# Recognizing a Helix-and-Loop Surface on a Universal Stress Protein

A surface that mixes aromatic rings, proline-rich loops and charged side chains poses a problem of balance. A binder must cover the nonpolar groups without crowding them, while leaving polar groups either a partner or access to water. Here that surface belongs to a universal stress protein from Cyanobacteriota, and the partner is a helical minibinder of 81 residues. Every structure and binding outcome described here is computed rather than measured.

Target sequence: MYQKILIAVDLSEMGESVFKEAVSLASKYEANLLLLHVLSPEEDYSPLPIPPNLADIYPAQGNDLTLDFWRQQWEEFEQKGLAMLQKRANQAGEMGVKGEYRQIYGHAAKTICKVAREENIDLIVIGRRGRSGLGELFLGSVSNYVLHHAPCSVLIVQHPHD

Starting binder sequence: SGEFIKKVENMDEKDEAAHKQLVLDIYDESDYSVGDYTPEEMEKLLRLAFKKAKYSLVYKDVQNALTVLMLEYFKYKDANQ

Structure prediction before any mutation:
Amino acid sequence: MYQKILIAVDLSEMGESVFKEAVSLASKYEANLLLLHVLSPEEDYSPLPIPPNLADIYPAQGNDLTLDFWRQQWEEFEQKGLAMLQKRANQAGEMGVKGEYRQIYGHAAKTICKVAREENIDLIVIGRRGRSGLGELFLGSVSNYVLHHAPCSVLIVQHPHD
Amino acid sequence: SGEFIKKVENMDEKDEAAHKQLVLDIYDESDYSVGDYTPEEMEKLLRLAFKKAKYSLVYKDVQNALTVLMLEYFKYKDANQ
Repeated sequence: MYQKILIAVDLSEMGESVFKEAVSLASKYEANLLLLHVLSPEEDYSPLPIPPNLADIYPAQGNDLTLDFWRQQWEEFEQKGLAMLQKRANQAGEMGVKGEYRQIYGHAAKTICKVAREENIDLIVIGRRGRSGLGELFLGSVSNYVLHHAPCSVLIVQHPHD
Repeated sequence: SGEFIKKVENMDEKDEAAHKQLVLDIYDESDYSVGDYTPEEMEKLLRLAFKKAKYSLVYKDVQNALTVLMLEYFKYKDANQ
């Protein structure tokens, strides 16, 4: 049976669906839940260093003002992720599920697999689609990588929108 | 690591494919060589990466690599205040 379940969460609407599935499973198995938010530049809410449509307006040399502005936006992104994790941890607790959360900077798929090994995770729960629906293949790059490299069972939550 | 900086400095600014690969190479270098650069060298790499990436900013992997480099730069800068 599953004793420790990792869920990879992000700020997307699909992330809410994946979270609810994972909490339901953790409740049924009386498993501990680890909520992982990987701060990845690939996430849609991640601030871009230079938006492509503003390349001619922004200083392309990365001066101190541009770097400080981006750093502030990155910190806001971090805080949004922490607020999301706290909200979801509270929701899991209301359903009687014991768990912790972590926020780690890194490559999303690689970090998910690394944490799963280090924490002896029995099940990884992730969404089928990537961070964007436009131009995407059948399976998102994060979920595809995790399926091939995970040290444990993987549950992929499908969104009916596909 | 001084060799990589010289490689970056010598690239043709108009060669879009070379600039895309350069930024990806900077990303790979930062993953493997965080302890090999001074804060001043990291700043120089960052500024060169922005300059060379100017024509490749539409590519998401270029933006992702710039993000990683900026985070590593601030990590070095904060640690060496």

Each variant is compared with the baseline, the best design up to that point, beginning with the starting binder. All mutations are in the binder.

## 1. p.Glu43Ser

The mutation p.Glu43Ser, in helix 3, is predicted to impair binding. Binder Glu43 lies near target Asp64, so removing its charge might be expected to relieve repulsion. Yet the serine variant cannot be placed reliably on the target, a result the original contacts do not explain. The glutamate stays.

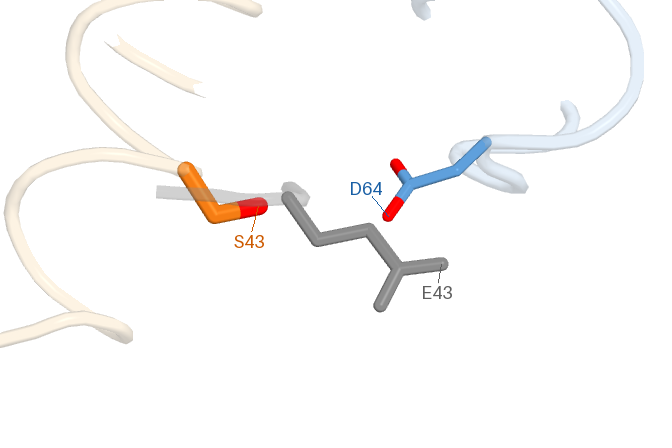
The p.Glu43Ser site beside target Asp64, with the old side chain in gray, the new one in orange and the target in blue. The close-ups each come from a single predicted structure, whose polar contacts are dashed; the description keeps to bonds found in a majority of the models.

## 2. p.Phe50Leu + p.Thr67Phe

Together, p.Phe50Leu + p.Thr67Phe underperform in silico. In the baseline, binder Phe50 in helix 3 rests against a patch that includes target Pro49, Ile50 and Leu67, while binder Thr67 in helix 4 meets target Pro41, Trp70 and Trp74. Shrinking one side chain and enlarging the other could each spoil the fit, but no dependable complex emerges to tell them apart. Neither is kept.

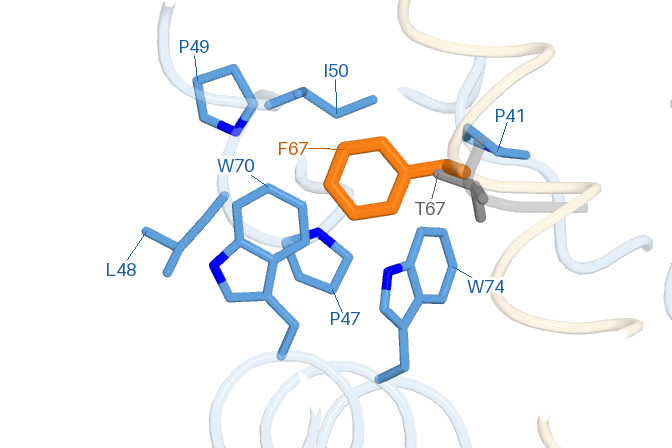
The p.Thr67Phe site among target Pro41, Pro49, Ile50, Trp70 and Trp74.

## 3. p.Leu71Val

Shortening a helix 4 side chain with p.Leu71Val is computed to be unfavorable. Binder Leu71 lies against an aromatic cluster of target Trp70, Trp74 and Tyr105. Valine has less reach and suits a helix less well, although the variant's uncertain placement leaves either explanation an inference. The baseline stands.

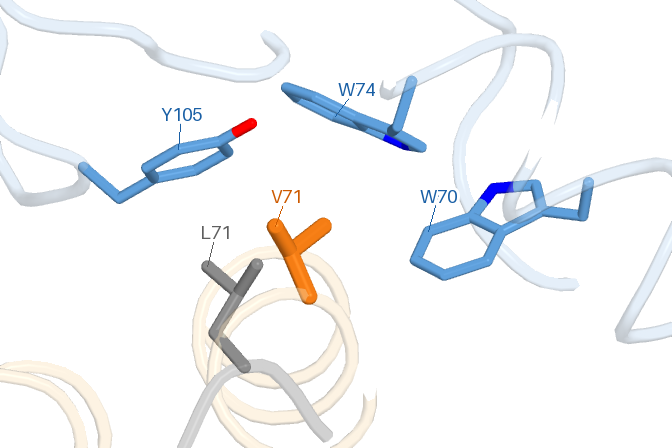
The p.Leu71Val site with target Trp70, Trp74 and Tyr105.

## 4. p.Leu24Asp + p.Tyr73Phe

The pair p.Leu24Asp + p.Tyr73Phe is predicted to improve binding. In helix 2, binder Leu24 has no consistent partner, whereas Asp24 forms a salt bridge with target Lys110. In helix 4, binder Tyr73 lies against target Leu67, while Phe73 only grazes target Tyr58.

The binder also shifts. Its Arg47 leaves target Asp64 and the Gly62 backbone for Pro59, and its Gln63 reaches target Pro52. The gain cannot be assigned to either mutation alone, and both enter the baseline.

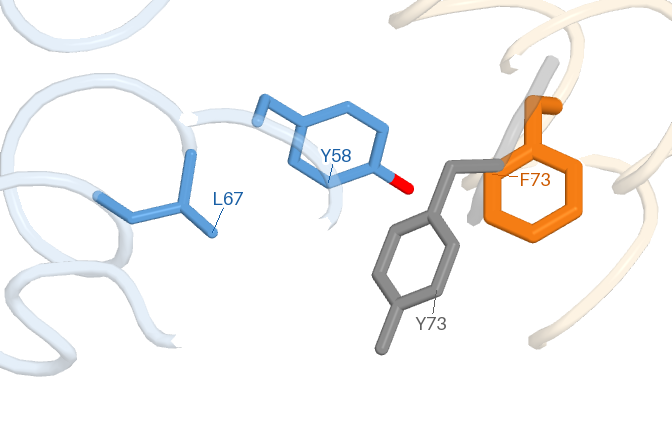
The p.Tyr73Phe site with target Tyr58 and Leu67.

## 5. p.Phe74Asp

With p.Phe74Asp, predicted binding is sharply reduced. Binder Phe74, in helix 4, leans on target Leu67 and Arg71. Aspartate could in principle pair with the arginine, but no credible bound arrangement results. The site probably needs the ring's nonpolar surface, and phenylalanine is retained.

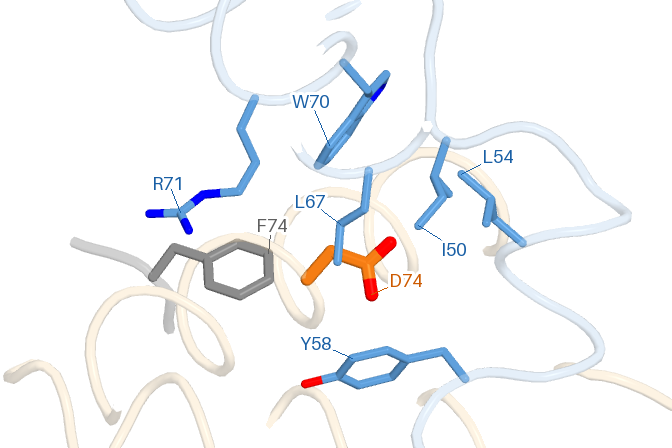
The p.Phe74Asp variant laid onto the baseline pose, near target Leu67, Trp70 and Arg71.

## 6. p.Phe74Tyr + p.Asp78Ile

The combination p.Phe74Tyr + p.Asp78Ile scores far below the baseline in silico. Tyrosine adds a hydroxyl to the ring beside target Leu67, and isoleucine removes the charge through which binder Asp78 pairs with target Arg71. Any relief of repulsion from target Glu75 apparently fails to compensate. The variant's position is unresolved, the two effects cannot be separated, and both mutations are dropped.

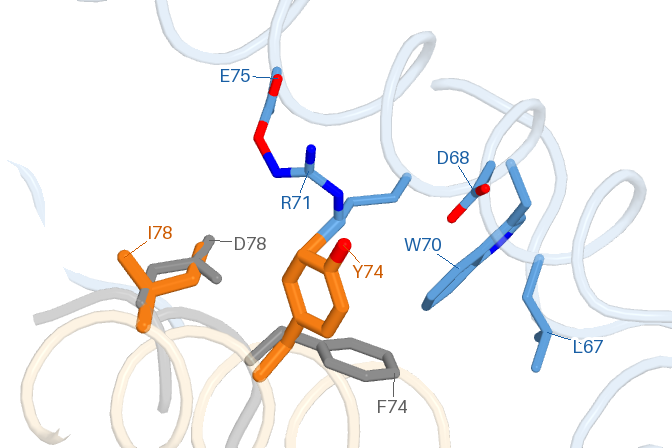
The p.Phe74Tyr + p.Asp78Ile sites with target Leu67, Arg71 and Glu75.

## 7. p.Thr67Phe + p.Glu72Met

Introducing p.Thr67Phe + p.Glu72Met is computed to be strongly unfavorable. Binder Thr67 now sits among target Pro41, Pro49, Trp70 and Trp74 and hydrogen-bonds to the backbone of target Ile50. Binder Glu72 rests on target Tyr105. Phenylalanine has no hydroxyl to offer, but with two mutations and no trustworthy complex, the cause remains open. Neither is carried forward.

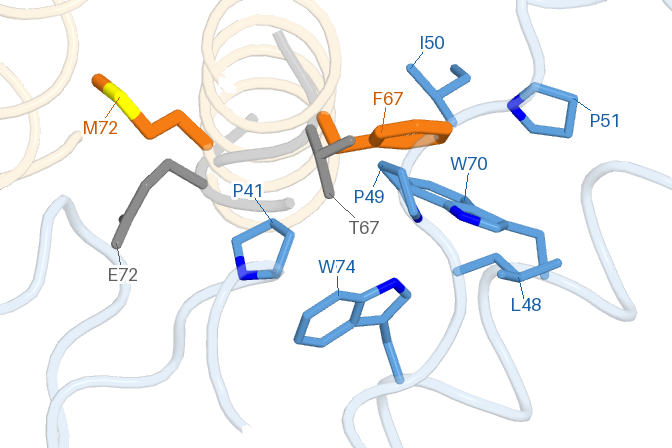
The p.Thr67Phe + p.Glu72Met variant laid onto the baseline pose, with target Pro41, Ile50, Trp70 and Trp74.

## 8. p.Asp24Tyr + p.Asp31Trp

Predicted binding is essentially unchanged by p.Asp24Tyr + p.Asp31Trp, both in helix 2. The salt bridge to target Lys110 becomes a glancing contact, and binder Trp31 finds no regular partner where Asp31 brushes target Lys114. Elsewhere, binder Asp28 and Tyr32 gain contacts with target Lys114 and Glu118, respectively, while binder Phe74 leaves target Leu67. The added rings seem to contribute little, and the baseline stays.

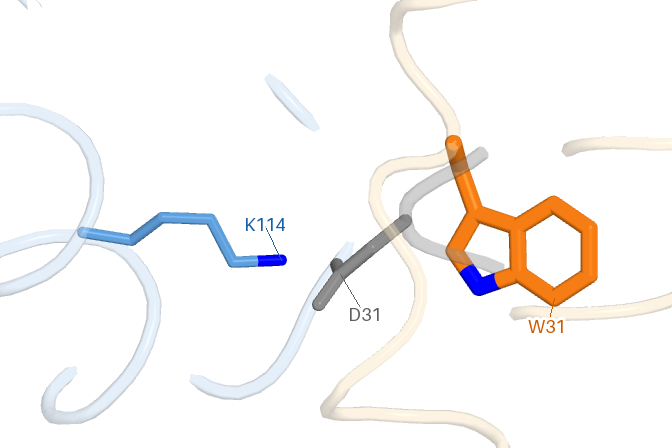
The p.Asp31Trp site with target Lys114.

## 9. p.Glu72Asn

The p.Glu72Asn variant outperforms the baseline in silico. Where binder Glu72 simply lies against target Tyr105, the shorter, neutral asparagine hydrogen-bonds to that residue's backbone. An amide appears well matched to this target strand, though a new salt bridge between binder Asp28 and target Lys110 may also contribute. Asn72 joins the baseline.

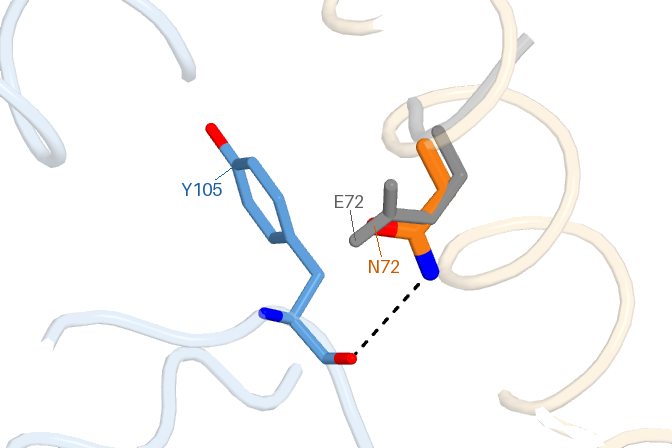
The p.Glu72Asn site with target Tyr105.

## 10. p.Leu71Val

On the updated baseline, p.Leu71Val is again predicted to impair binding. Valine still touches target Trp70, Trp74 and Tyr105, but binder Asn72 loses its backbone hydrogen bond and binder Met70 leaves target Ile50. New packing by binder Val68 and Phe74 does not make up the difference. The shorter side chain may change how helix 4 seats, and leucine remains.

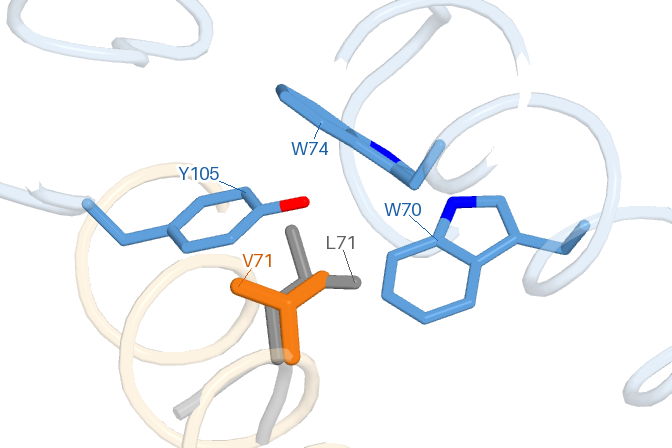
The p.Leu71Val mutation beside target Trp70, Trp74 and Tyr105.

## 11. p.Asp24Tyr

Alone, p.Asp24Tyr leaves predicted binding about the same. Binder Tyr24 only skims target Lys110, and the salt bridges to that lysine from binder positions 24 and 28 disappear. These ion pairs therefore seem dispensable, as is common where water competes for the charges. Asp24 is kept.

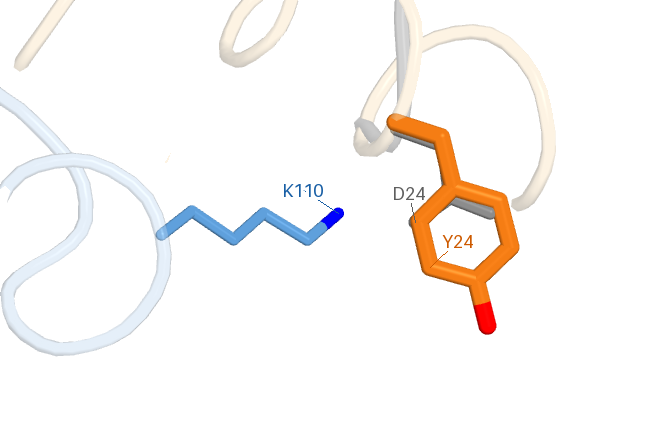
The p.Asp24Tyr site with target Lys110.

## 12. p.Leu71Tyr

The p.Leu71Tyr variant underperforms by a wide margin in silico. Tyrosine keeps leucine's aromatic neighbors and adds hydrogen bonds to target Glu78 and Tyr105. However, binder Asn72 loses its bond to the target backbone, and binder Met70 parts from target Leu67. Since smaller and larger replacements both fall short, leucine probably offers the best-fitting shape of the three, and it stays.

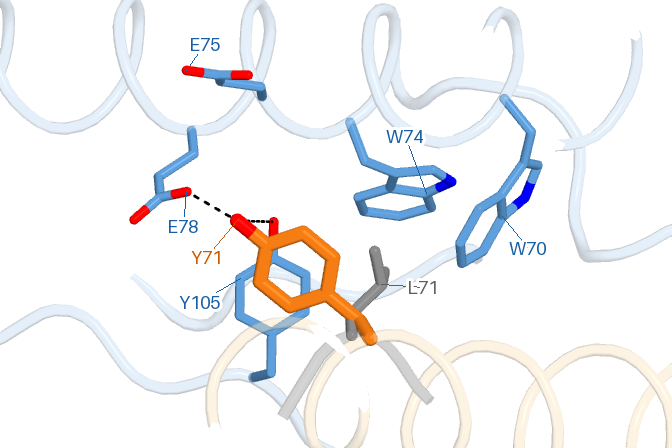
The p.Leu71Tyr site with target Trp70, Trp74, Glu78 and Tyr105.

## 13. p.Thr67Phe

By itself, p.Thr67Phe greatly reduces predicted binding. The ring touches target Pro41, Pro49 and Ile50, but gives up threonine's contacts with target Trp70 and Trp74 and its hydrogen bond to the target Ile50 backbone. This junction of loop and helix appears to need a small side chain that can hydrogen-bond. The mutation may also have hurt variants 2 and 7, and it is not adopted.

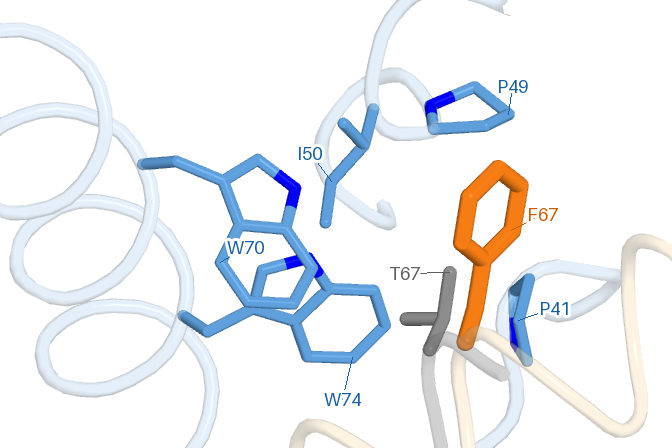
The p.Thr67Phe mutation beside target Pro41, Pro49, Ile50, Trp70 and Trp74.

## 14. p.Met70Leu

In helix 4, p.Met70Leu is computed to be strongly favorable. Methionine touches target Ile50, Tyr58, Leu67 and Trp70, of which leucine keeps only Ile50 and Trp70. Among other adjustments, binder Glu43 gains target Tyr58 and binder Phe50 gains target Pro52, while binder Tyr27 leaves target Gly106.

The contacts alone do not explain so large a gain. Leucine is less flexible than methionine and may fill the space at a lower cost in conformational freedom. This variant becomes the baseline.

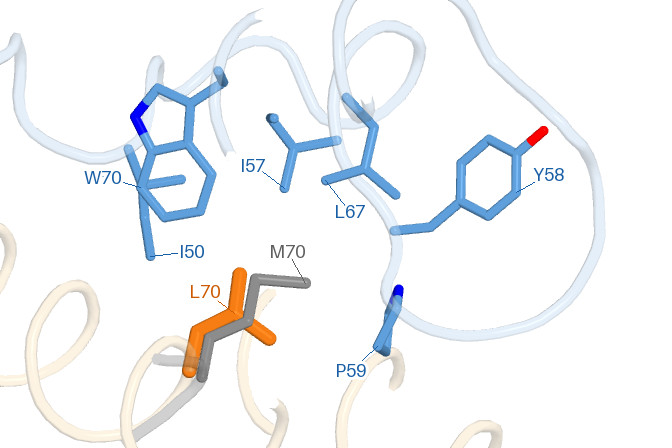
The p.Met70Leu site with target Ile50, Tyr58, Leu67 and Trp70.

## 15. p.Val68Glu

The mutation p.Val68Glu is predicted to impair binding severely. Binder Val68, in helix 4, lies against target Tyr105 and Gly106. Glutamate trades target Tyr105 for Pro41 and hydrogen-bonds to the target Gly106 backbone. That bond probably cannot repay the cost of drawing a carboxylate out of water, and valine is retained.

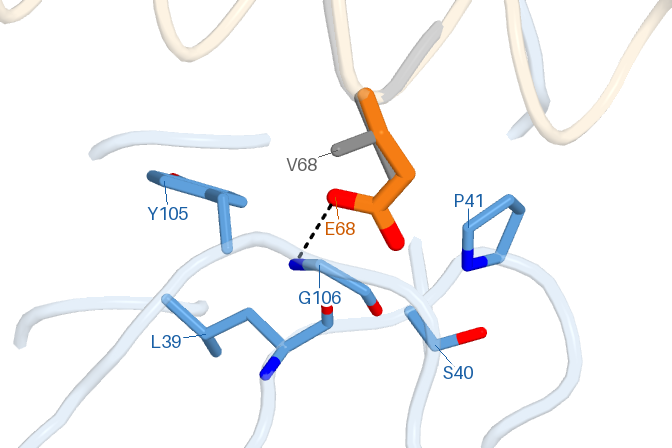
The p.Val68Glu site with target Pro41, Tyr105 and Gly106.

## What the target asks of a binder

The best design is variant 14, which carries p.Leu24Asp + p.Met70Leu + p.Glu72Asn + p.Tyr73Phe. It scores far above the starting binder in silico, and its interface is predicted with confidence.

Final binder sequence: SGEFIKKVENMDEKDEAAHKQLVDDIYDESDYSVGDYTPEEMEKLLRLAFKKAKYSLVYKDVQNALTVLLLNFFKYKDANQ

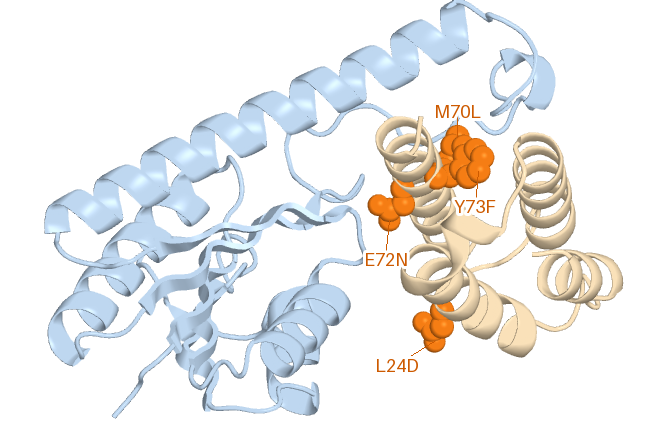
The final complex, with the target in pale blue, the binder in pale orange and side chains that differ from the start as orange spheres.

The predictions favor a binder whose helix 4 presents closely fitted side chains. Leucine suits binder position 70, against target Ile50 and Trp70, and position 71, against target Trp70, Trp74 and Tyr105. Small polar residues, binder Thr67 and Asn72, engage the target backbone at Ile50 and Tyr105. Binder Val68 and Phe74 supply nonpolar contact on either side.

Binder Phe50, Phe73 and Asp78 also meet the target, but no variant isolates their contributions. Glutamate is preferred to serine at binder position 43, while position 24 accepts aspartate or tyrosine.

The predictions disfavor aromatic bulk at binder positions 67 and 71, a shorter side chain at 71, and negative charge at 68 or 74. On this surface, shape appears to matter more than added hydrogen bonds or salt bridges.